# Nanobody substitutions against 50S ribosomal protein L22

The target was 50S ribosomal protein L22.

Target sequence: MLRYAYKPKSSRNAKAYGYGLRISRKHSQEICRKLRGMRLDKAKKFLEDLLEKRVSLNGKYYTKAAGEILKLLKSAEKNAEAKGLELEKLFVHLSAHRGWTFRRPRRFKLRGQTQRITHIQVVLEER

Starting nanobody, numbered sequentially along the chain: DVQLVESGGGSVQAGGSLRLSCAASGKTYGIKYMGWFRQAPGKEREGVAAGDRRTNVMYYADSVKGRFTVSLDNAENTVYLQMNSLKPEDTALYYCAASVFATDYEYYRRNPDYWGQGTQVTVSS

The predicted pose of the binder on its target:
């Protein structure tokens, strides 16, 4: 597991980590850029709106990535709740990193289909 | 000031498609939102779809989501509305609208700064 890209400025934070997600890194990064610094409630609504096609971003809905990131935000929210953080004051920091891709040839010199692996880090910080 | 000119309206049978376009001229640099409203006879004008020129986020009314696609050509100061799977209830006068002074989509939706003259879309059974 890599270090979290964002270093919280306060102990009033909660984290979640999506390891080995089979989703597009590029799509995930587009969403992370849009959500970075948003209030948690607004970030969740935006992802829900993408999934329901009430909004699109850059002409796309990013359904797989949006669904996985929403799951991670909810997981981080539960962690924040368990720490006694004030959910209405939480702001989102997200990063998406390339995981390695691996396809081992099963027969002579022949085949490997690359699988894209994405890691997503979530930090919710109270402000 | 900003002038908005719509085109592409017309008549089509249910299930058909139309593409509307709206070109902005004048002081277009400051436009933040461009989009489409519609008004059917006897009904209030309603927002259909709009795009945020800075973030490239597009917004859709529930009645059109999945069927209509709004897109922006910022170099030509133009907004398009691709209308697919048209239904008779889509029949309306369609207006282009734009905002320079809008902090978010809800502000734009309630009070756009500029309006076009409208283009008629008629969908027959």
């Amino acid at each position: 597991m890599l270090r979290y890209a964002y270093k919280p400025k306060s102990s009033r934070n909660a984290k979640a980590y999506g390891y080995g997600l089979r989703i597009s890194r590029k799509h995930s990064q587009e969403i992370c850029r849009k959500l970075r610094g948003m209030r948690l409630d607004k970030a969740k609504k935006f992802l829900e709106d993408l999934l329901e096609k009430r909004v699109s971003l850059n002409g796309k809905y990013y359904t797989k990535a949006a669904g996985e990131i929403l799951k991670l935000l909810k997981s981080a929210e539960k962690n924040a709740e368990a720490k006694g953080l004030e959910l209405e004051k939480l702001f989102v920091h997200l990063s998406a990193h390339r995981g390695w891709t691996f396809r081992r040839p099963r027969r002579f010199k022949l085949r490997g289909q690359t699988q894209r692996i994405t890691h997503i880090q979530v930090v919710l910080e109270e402000r | 000031d900003v002038q908005l000119v719509e085109s592409g309206g017309g008549s089509v049978q249910a299930g058909g498609s139309l593409r509307l376009s709206c070109a902005a001229s004048g002081k277009t640099y400051g436009i933040k939102y461009m989009g489409w409203f519609r008004q059917a006879p006897g009904k209030e004008r309603e927002g259909v779809a709009a795009g945020d020129r800075r973030t490239n986020v597009m917004y859709y009314a529930d009645s059109v989501k999945g069927r209509f696609t709004v897109s922006l050509d910022n170099a030509e100061n133009t907004v398009y509305l691709q209308m697919n799977s048209l239904k008779p209830e889509d029949t309306a006068l369609y207006y282009c609208a734009a905002s320079v002074f809008a902090t978010d989509y809800e502000y734009y939706r309630r009070n756009p700064d500029y309006w076009g003259q409208g283009t008629q879309v008629t969908v027959s059974s």

All structures and binding effects described here were predicted by computation, and none should be taken as a laboratory measurement.

## 1. M58S

Binder Met58, in CDR2, made a backbone-to-backbone hydrogen bond with Ser56 in a strand of the target. Replacing it with serine had a positive predicted effect, and the variant became the working design. The new serine kept the same bond. Because this contact used only the main chain, the long methionine side chain was probably dispensable, although the contacts did not show why serine was preferred.

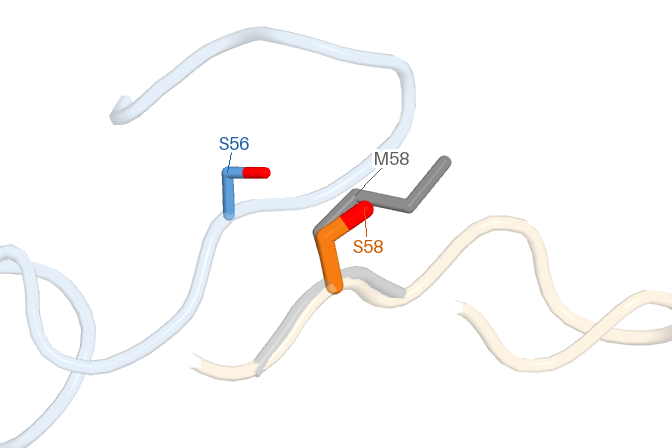
M58S beside target Ser56, with the old side chain in gray, the new one in orange and target residues in blue. Here and below, any dashes link polar atoms that lie close in one sampled model; only those that persist from model to model count as bonds in the text.

## 2. N56F

Binder Asn56, in CDR2, lay against the target loop residue Asn58 and hydrogen-bonded to it through both backbone and side chain. The predicted effect of phenylalanine here was strongly negative.

The backbone bond and packing survived, but the ring could not supply the side-chain bond. In the binder framework, Tyr60 shifted its packing from target Arg54 to Val55 and Ser56, hydrogen-bonding to the latter, while binder Lys65 lost a hydrogen bond to the backbone of target Glu52. The bulky ring may have disturbed the fit along the strand.

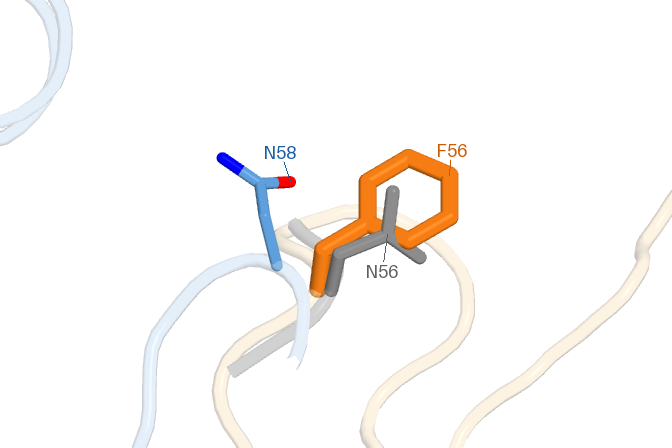
N56F and target Asn58.

## 3. N56H and S58R

This variant changed binder Asn56, the partner of target Asn58, together with binder Ser58, whose backbone bonded to target Ser56. The pair had a large negative predicted effect and was not kept. No reliable binding arrangement emerged. Both replacements were larger and may have crowded the paired backbones, but their contributions could not be separated.

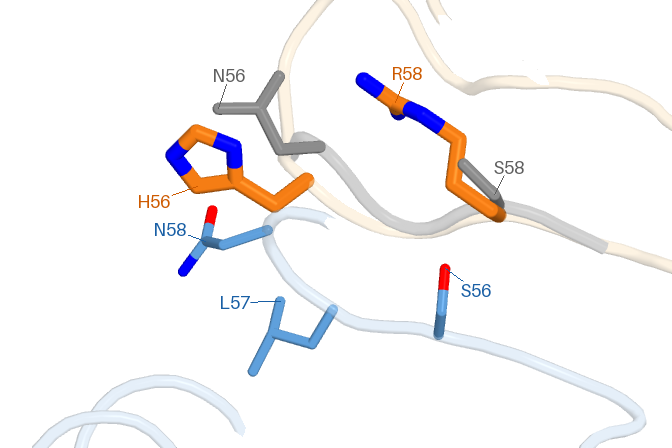
N56H and S58R overlaid on the earlier design's pose, with target Ser56, Leu57 and Asn58.

## 4. T55M and V57T

In CDR2, binder Thr55 only grazed target Leu57 and Asn58, while binder Val57 rested against Phe46 in a target helix. Substituting both gave a strongly negative predicted effect, and the binder could not be placed with confidence. Threonine resembles valine in shape but would bring a polar hydroxyl to an aromatic surface. That mismatch was a plausible cause, though the longer methionine could also have contributed.

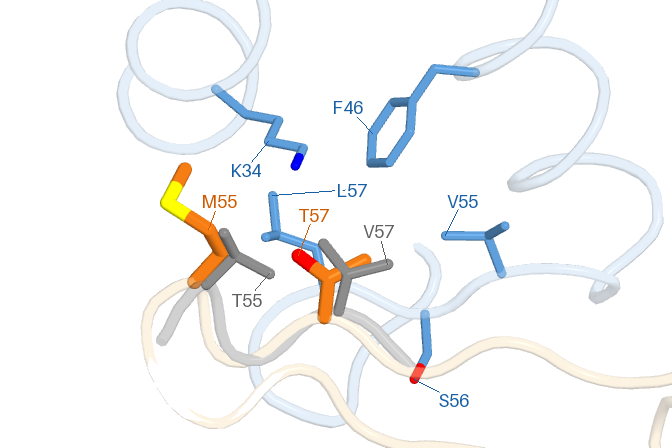
T55M and V57T near target Lys34, Phe46, Val55, Ser56 and Leu57.

## 5. S58R and Y59Q

Binder Ser58 bonded to the backbone of target Ser56, and its CDR2 neighbor Tyr59 packed against target Val55. With arginine and glutamine in their places, the predicted effect was sharply negative. The complex had no dependable geometry from which to read contacts. Arginine may have been too bulky, or glutamine a poor substitute for an aromatic ring against valine.

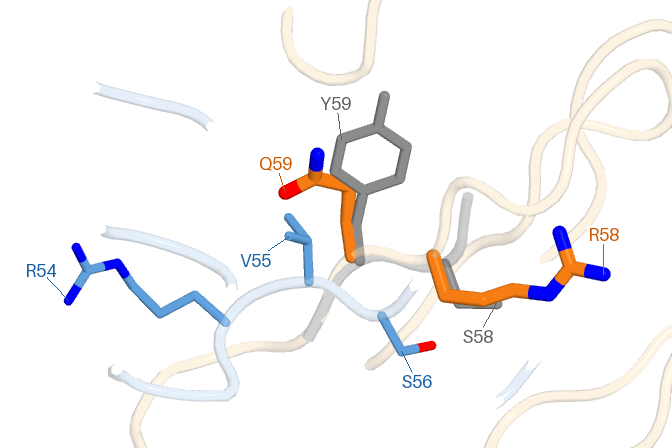
S58R and Y59Q superimposed on the earlier design's pose, with target Arg54, Val55 and Ser56.

## 6. N56R and S58T

These substitutions replaced the binder residues bonded to target Asn58 and Ser56, respectively. Their joint predicted effect was strongly negative, so the working design again stayed as it was. The binder's position on the target was uncertain. Arginine added length and charge, and threonine added a branch next to the backbone; either might have hindered the close approach of the two chains.

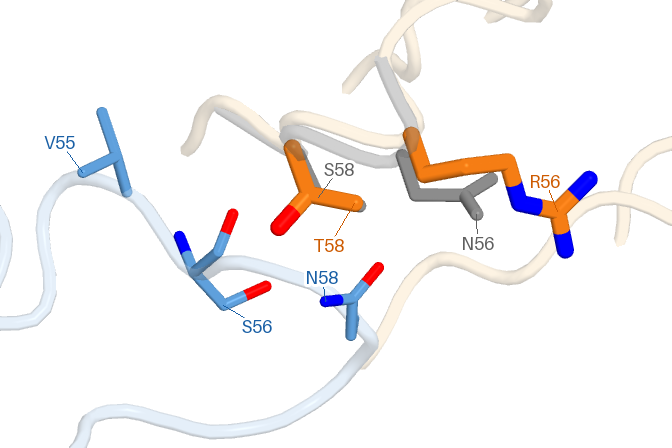
N56R and S58T laid over the earlier design's pose, with target Val55, Ser56 and Asn58.

## 7. T55D and N56G

Binder Thr55, in marginal contact with target Leu57 and Asn58, became aspartate, and binder Asn56, bonded to target Asn58, became glycine. The predicted effect was essentially neutral, and the variant was not adopted.

Binder Asp55 formed a salt bridge with Lys34 in a target helix. Gly56 kept the backbone bond to target Asn58 but gave up the side-chain bond and packing. The new charge pair may have offset that loss. Alternatively, glycine may have preserved the loop's shape, since it shares with asparagine a tolerance for unusual backbone angles.

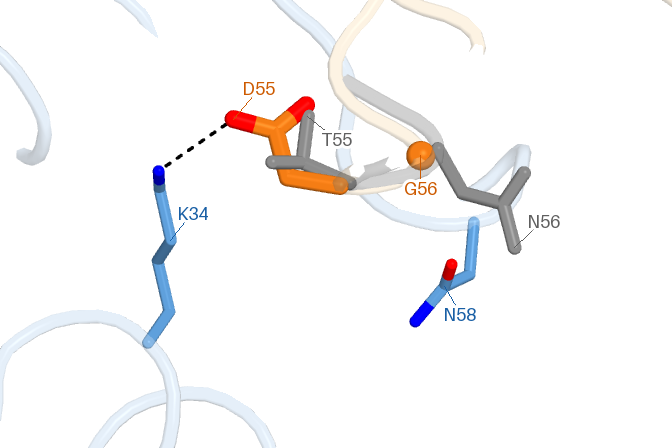
T55D and N56G with target Lys34 and Asn58.

## 8. N56S

Serine alone replaced binder Asn56, which packed against and hydrogen-bonded to target Asn58. A large negative predicted effect followed, with no trustworthy placement of the binder. Being small and polar was evidently not sufficient here. Serine may have been too short to reproduce the amide's hydrogen bond, or less suited to the local backbone shape.

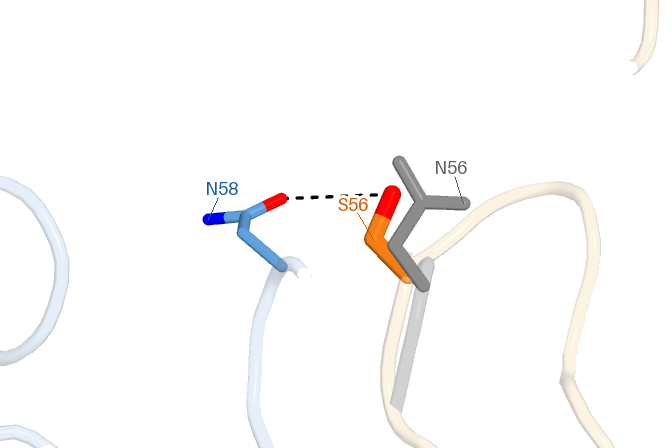
N56S beside target Asn58.

## 9. G30S

Binder Gly30, in CDR1, had no persistent contact with the target. The predicted effect of serine was positive, and this substitution joined M58S in the working design. Ser30 made no lasting contact either, so the interface did not explain the gain. Serine restricts the backbone more than glycine does and may have steadied the loop.

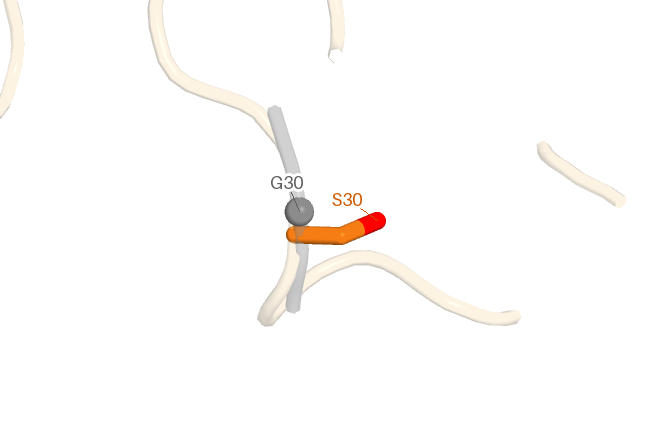
G30S, with no target residue near enough to be drawn.

## 10. N56L

Leucine was placed at binder position 56, where asparagine had bonded to and packed against target Asn58. The variant was set aside, its predicted effect being strongly negative. No well-defined complex was obtained. Leucine is close to asparagine in size but has no amide, which suggested that filling the space was not enough beside this polar target residue.

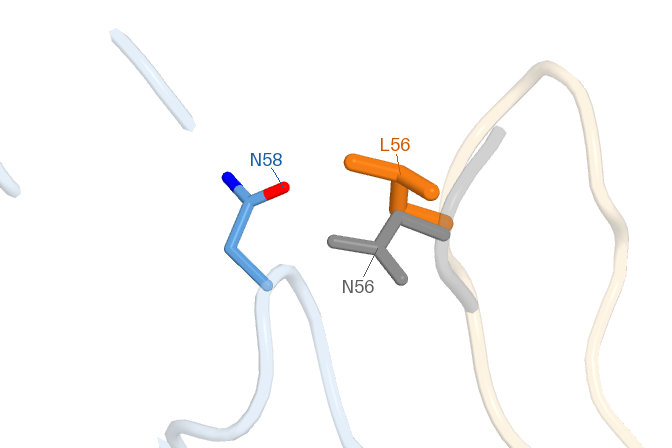
N56L and target Asn58.

## 11. S58T

Binder Ser58, paired through its backbone with target Ser56, was changed to threonine. Although this added only a methyl group, the predicted effect was strongly negative, and the binding mode became uncertain. Size alone was an unlikely cause, because the larger methionine had supported the backbone bond. Branching close to the main chain was a more plausible problem, and this substitution could by itself have accounted for the result of variant 6.

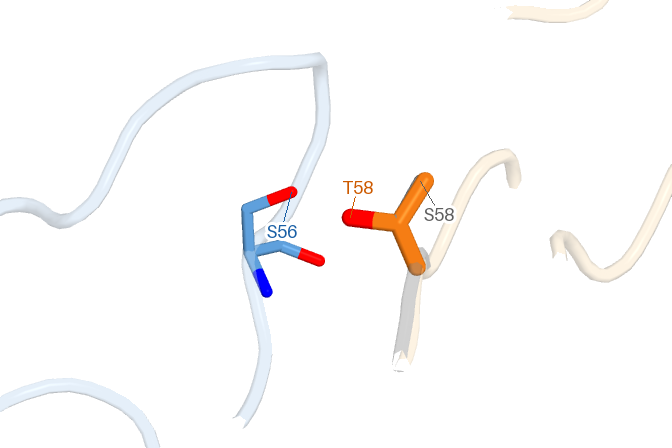
S58T overlaid on the earlier design's pose, with target Ser56.

## 12. Y59G

This substitution removed the side chain of binder Tyr59, which lay against target Val55. Its predicted effect was negative, and tyrosine was retained.

Gly59 only brushed target Arg54. Binder Tyr60 moved its packing from Arg54 to target Val55 and Ser56 and hydrogen-bonded to Ser56, while binder Lys65 lost its salt bridge with target Glu52. The neighboring ring apparently did not make up for the lost hydrophobic cover and charge pair.

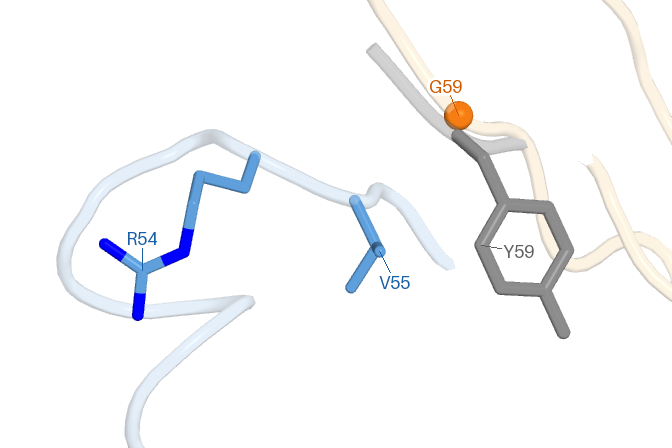
Y59G with target Arg54 and Val55.

## 13. N56L and S58L

Leucine replaced both binder Asn56 and binder Ser58, the hydrogen-bonding partners of target Asn58 and Ser56. The predicted effect was heavily negative, and no credible docked structure resulted. N56L had already been very unfavorable alone, so this variant showed only that leucine at position 58 did not rescue it.

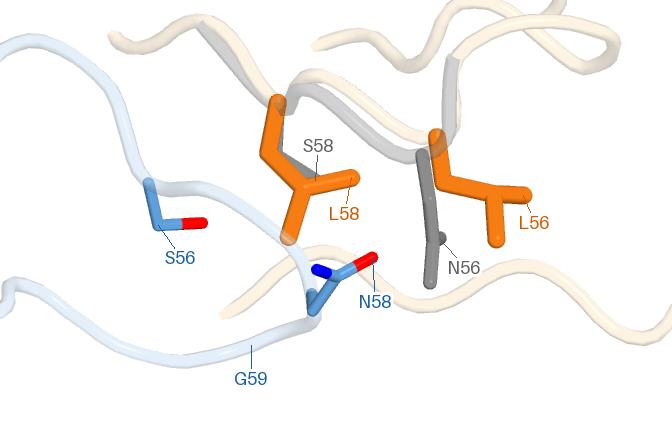
N56L and S58L superimposed on the earlier design's pose, with target Ser56, Asn58 and Gly59.

## 14. V57I

Binder Val57, which packed against target Phe46, was lengthened by one carbon to isoleucine. This produced a large negative predicted effect and left the binder's placement unresolved. Both side chains are hydrophobic and branched, so the result suggested limited room near the aromatic ring, though no contacts were available to confirm this.

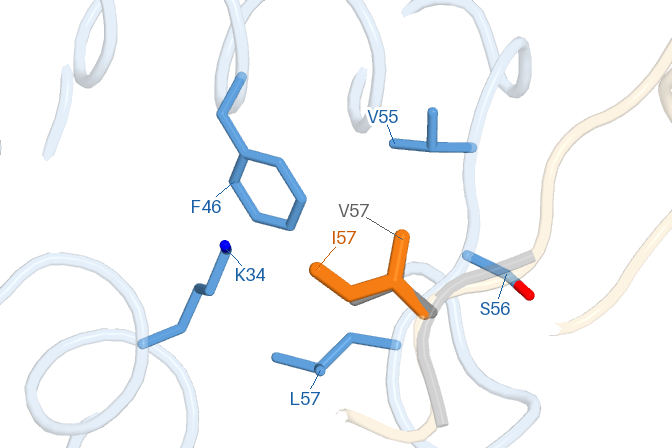
V57I among target Lys34, Phe46, Val55, Ser56 and Leu57.

## 15. Y29D and R110K

Neither binder Tyr29, in CDR1, nor binder Arg110, in CDR3, touched the target consistently. Together the substitutions had a positive predicted effect, and both entered the working design. The new residues also lacked stable target contacts, leaving the gain unexplained. Aspartate's negative charge might have suited a target rich in lysine and arginine, but neither substitution was tested alone.

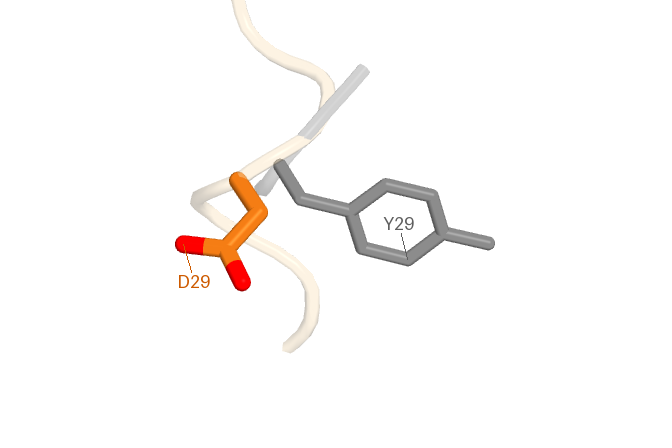
Y29D, with no target residue close enough to be shown.

## 16. N56Y

Tyrosine replaced binder Asn56 at its hydrogen-bonded contact with target Asn58. The predicted effect was negative, and asparagine stayed.

Tyr56 retained only the backbone bond. Binder Tyr60 again stopped packing against target Arg54, instead lying against target Val55 and hydrogen-bonding to target Ser56. As with phenylalanine, the ring seemed to alter the fit along the strand without replacing what the amide had provided.

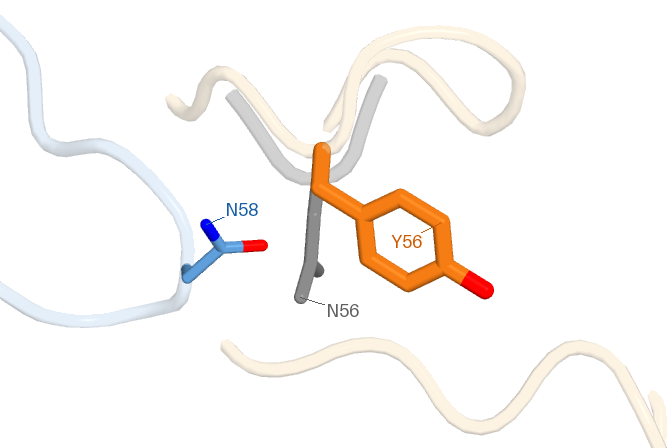
N56Y next to target Asn58.

## 17. V57F

Phenylalanine was introduced at binder position 57, where valine contacted target Phe46. For this variant the predicted effect was strongly negative, and no convincing complex was modelled. Two aromatic rings can pack favorably, but they need space to do so. The result was consistent with a site too tight for a side chain much larger than valine.

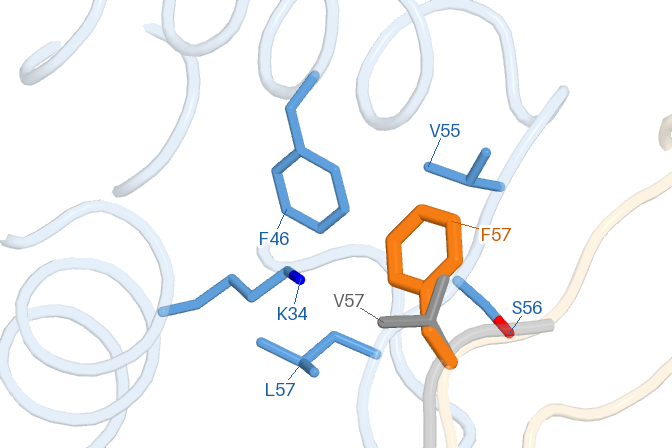
V57F laid over the earlier design's pose, with target Lys34, Phe46, Val55, Ser56 and Leu57.

## 18. V57I

Isoleucine was tried again in place of binder Val57, the partner of target Phe46, now in a design carrying Y29D and R110K. The predicted effect was negative, though less severe than before, and the substitution was not kept.

This time Ile57 packed against target Lys34 as well as Phe46, and binder Lys65 gained a hydrogen bond to the backbone of target Glu52. The added contacts did not explain the poorer result, although slight crowding remained a possibility.

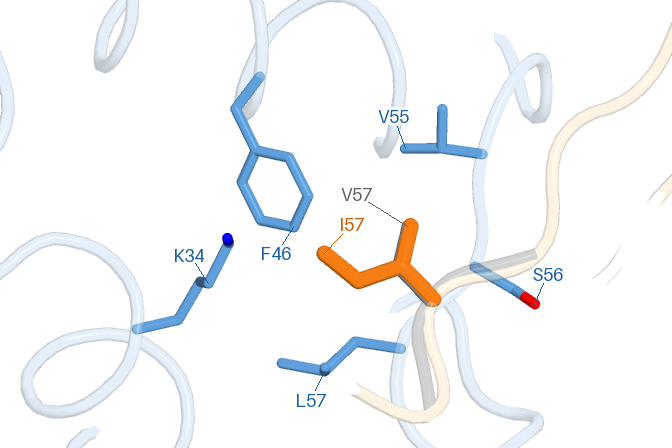
V57I with target Lys34, Phe46, Val55, Ser56 and Leu57.

## The resulting design

The best design was variant 15, carrying Y29D, G30S, M58S and R110K. Its predicted binding was much better than that of the starting nanobody, and its interface was modelled with moderate confidence.

Final sequence: DVQLVESGGGSVQAGGSLRLSCAASGKTDSIKYMGWFRQAPGKEREGVAAGDRRTNVSYYADSVKGRFTVSLDNAENTVYLQMNSLKPEDTALYYCAASVFATDYEYYRKNPDYWGQGTQVTVSS

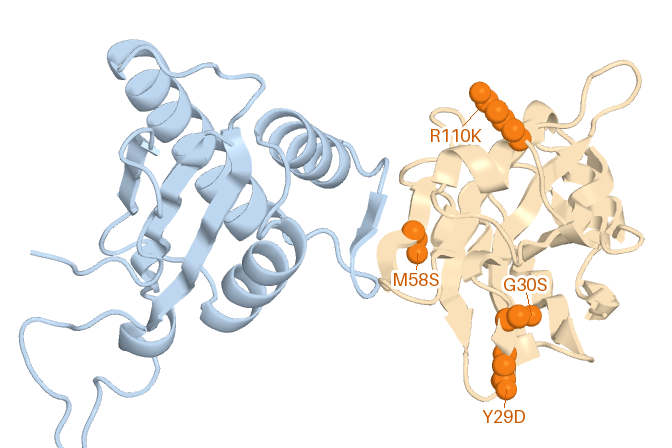
The whole final complex, with the target in pale blue, the binder in pale orange and the side chains that differ from the start as orange spheres.

## What the predictions favored against this target

The predictions favored a binder whose CDR2 and adjoining framework ran alongside target residues 54 to 58. Backbone hydrogen bonds joined binder Asn56 to target Asn58, binder Ser58 to target Ser56, and binder Tyr60 to target Arg54. Binder Tyr60 also packed against that arginine. Binder Lys65 formed a salt bridge with target Glu52 and packed against target Lys53, despite lying near the like charge of Arg54. Neither framework position was varied.

Within CDR2, the preferred side chains were asparagine's amide at 56, a compact hydrophobic valine at 57 against target Phe46, a small unbranched serine at 58, and tyrosine's ring at 59 over target Val55. Glycine at 56 was tolerated in the one variant that paired it with Asp55, which reached target Lys34.

The changes to avoid were aromatic residues, leucine or serine at 56, larger side chains at 57, threonine at 58 and removal of the side chain at 59. Apart from M58S, the predicted gains came from positions with no steady target contact, so the results favored preserving the closely fitted CDR2 segment while exploring the other loops.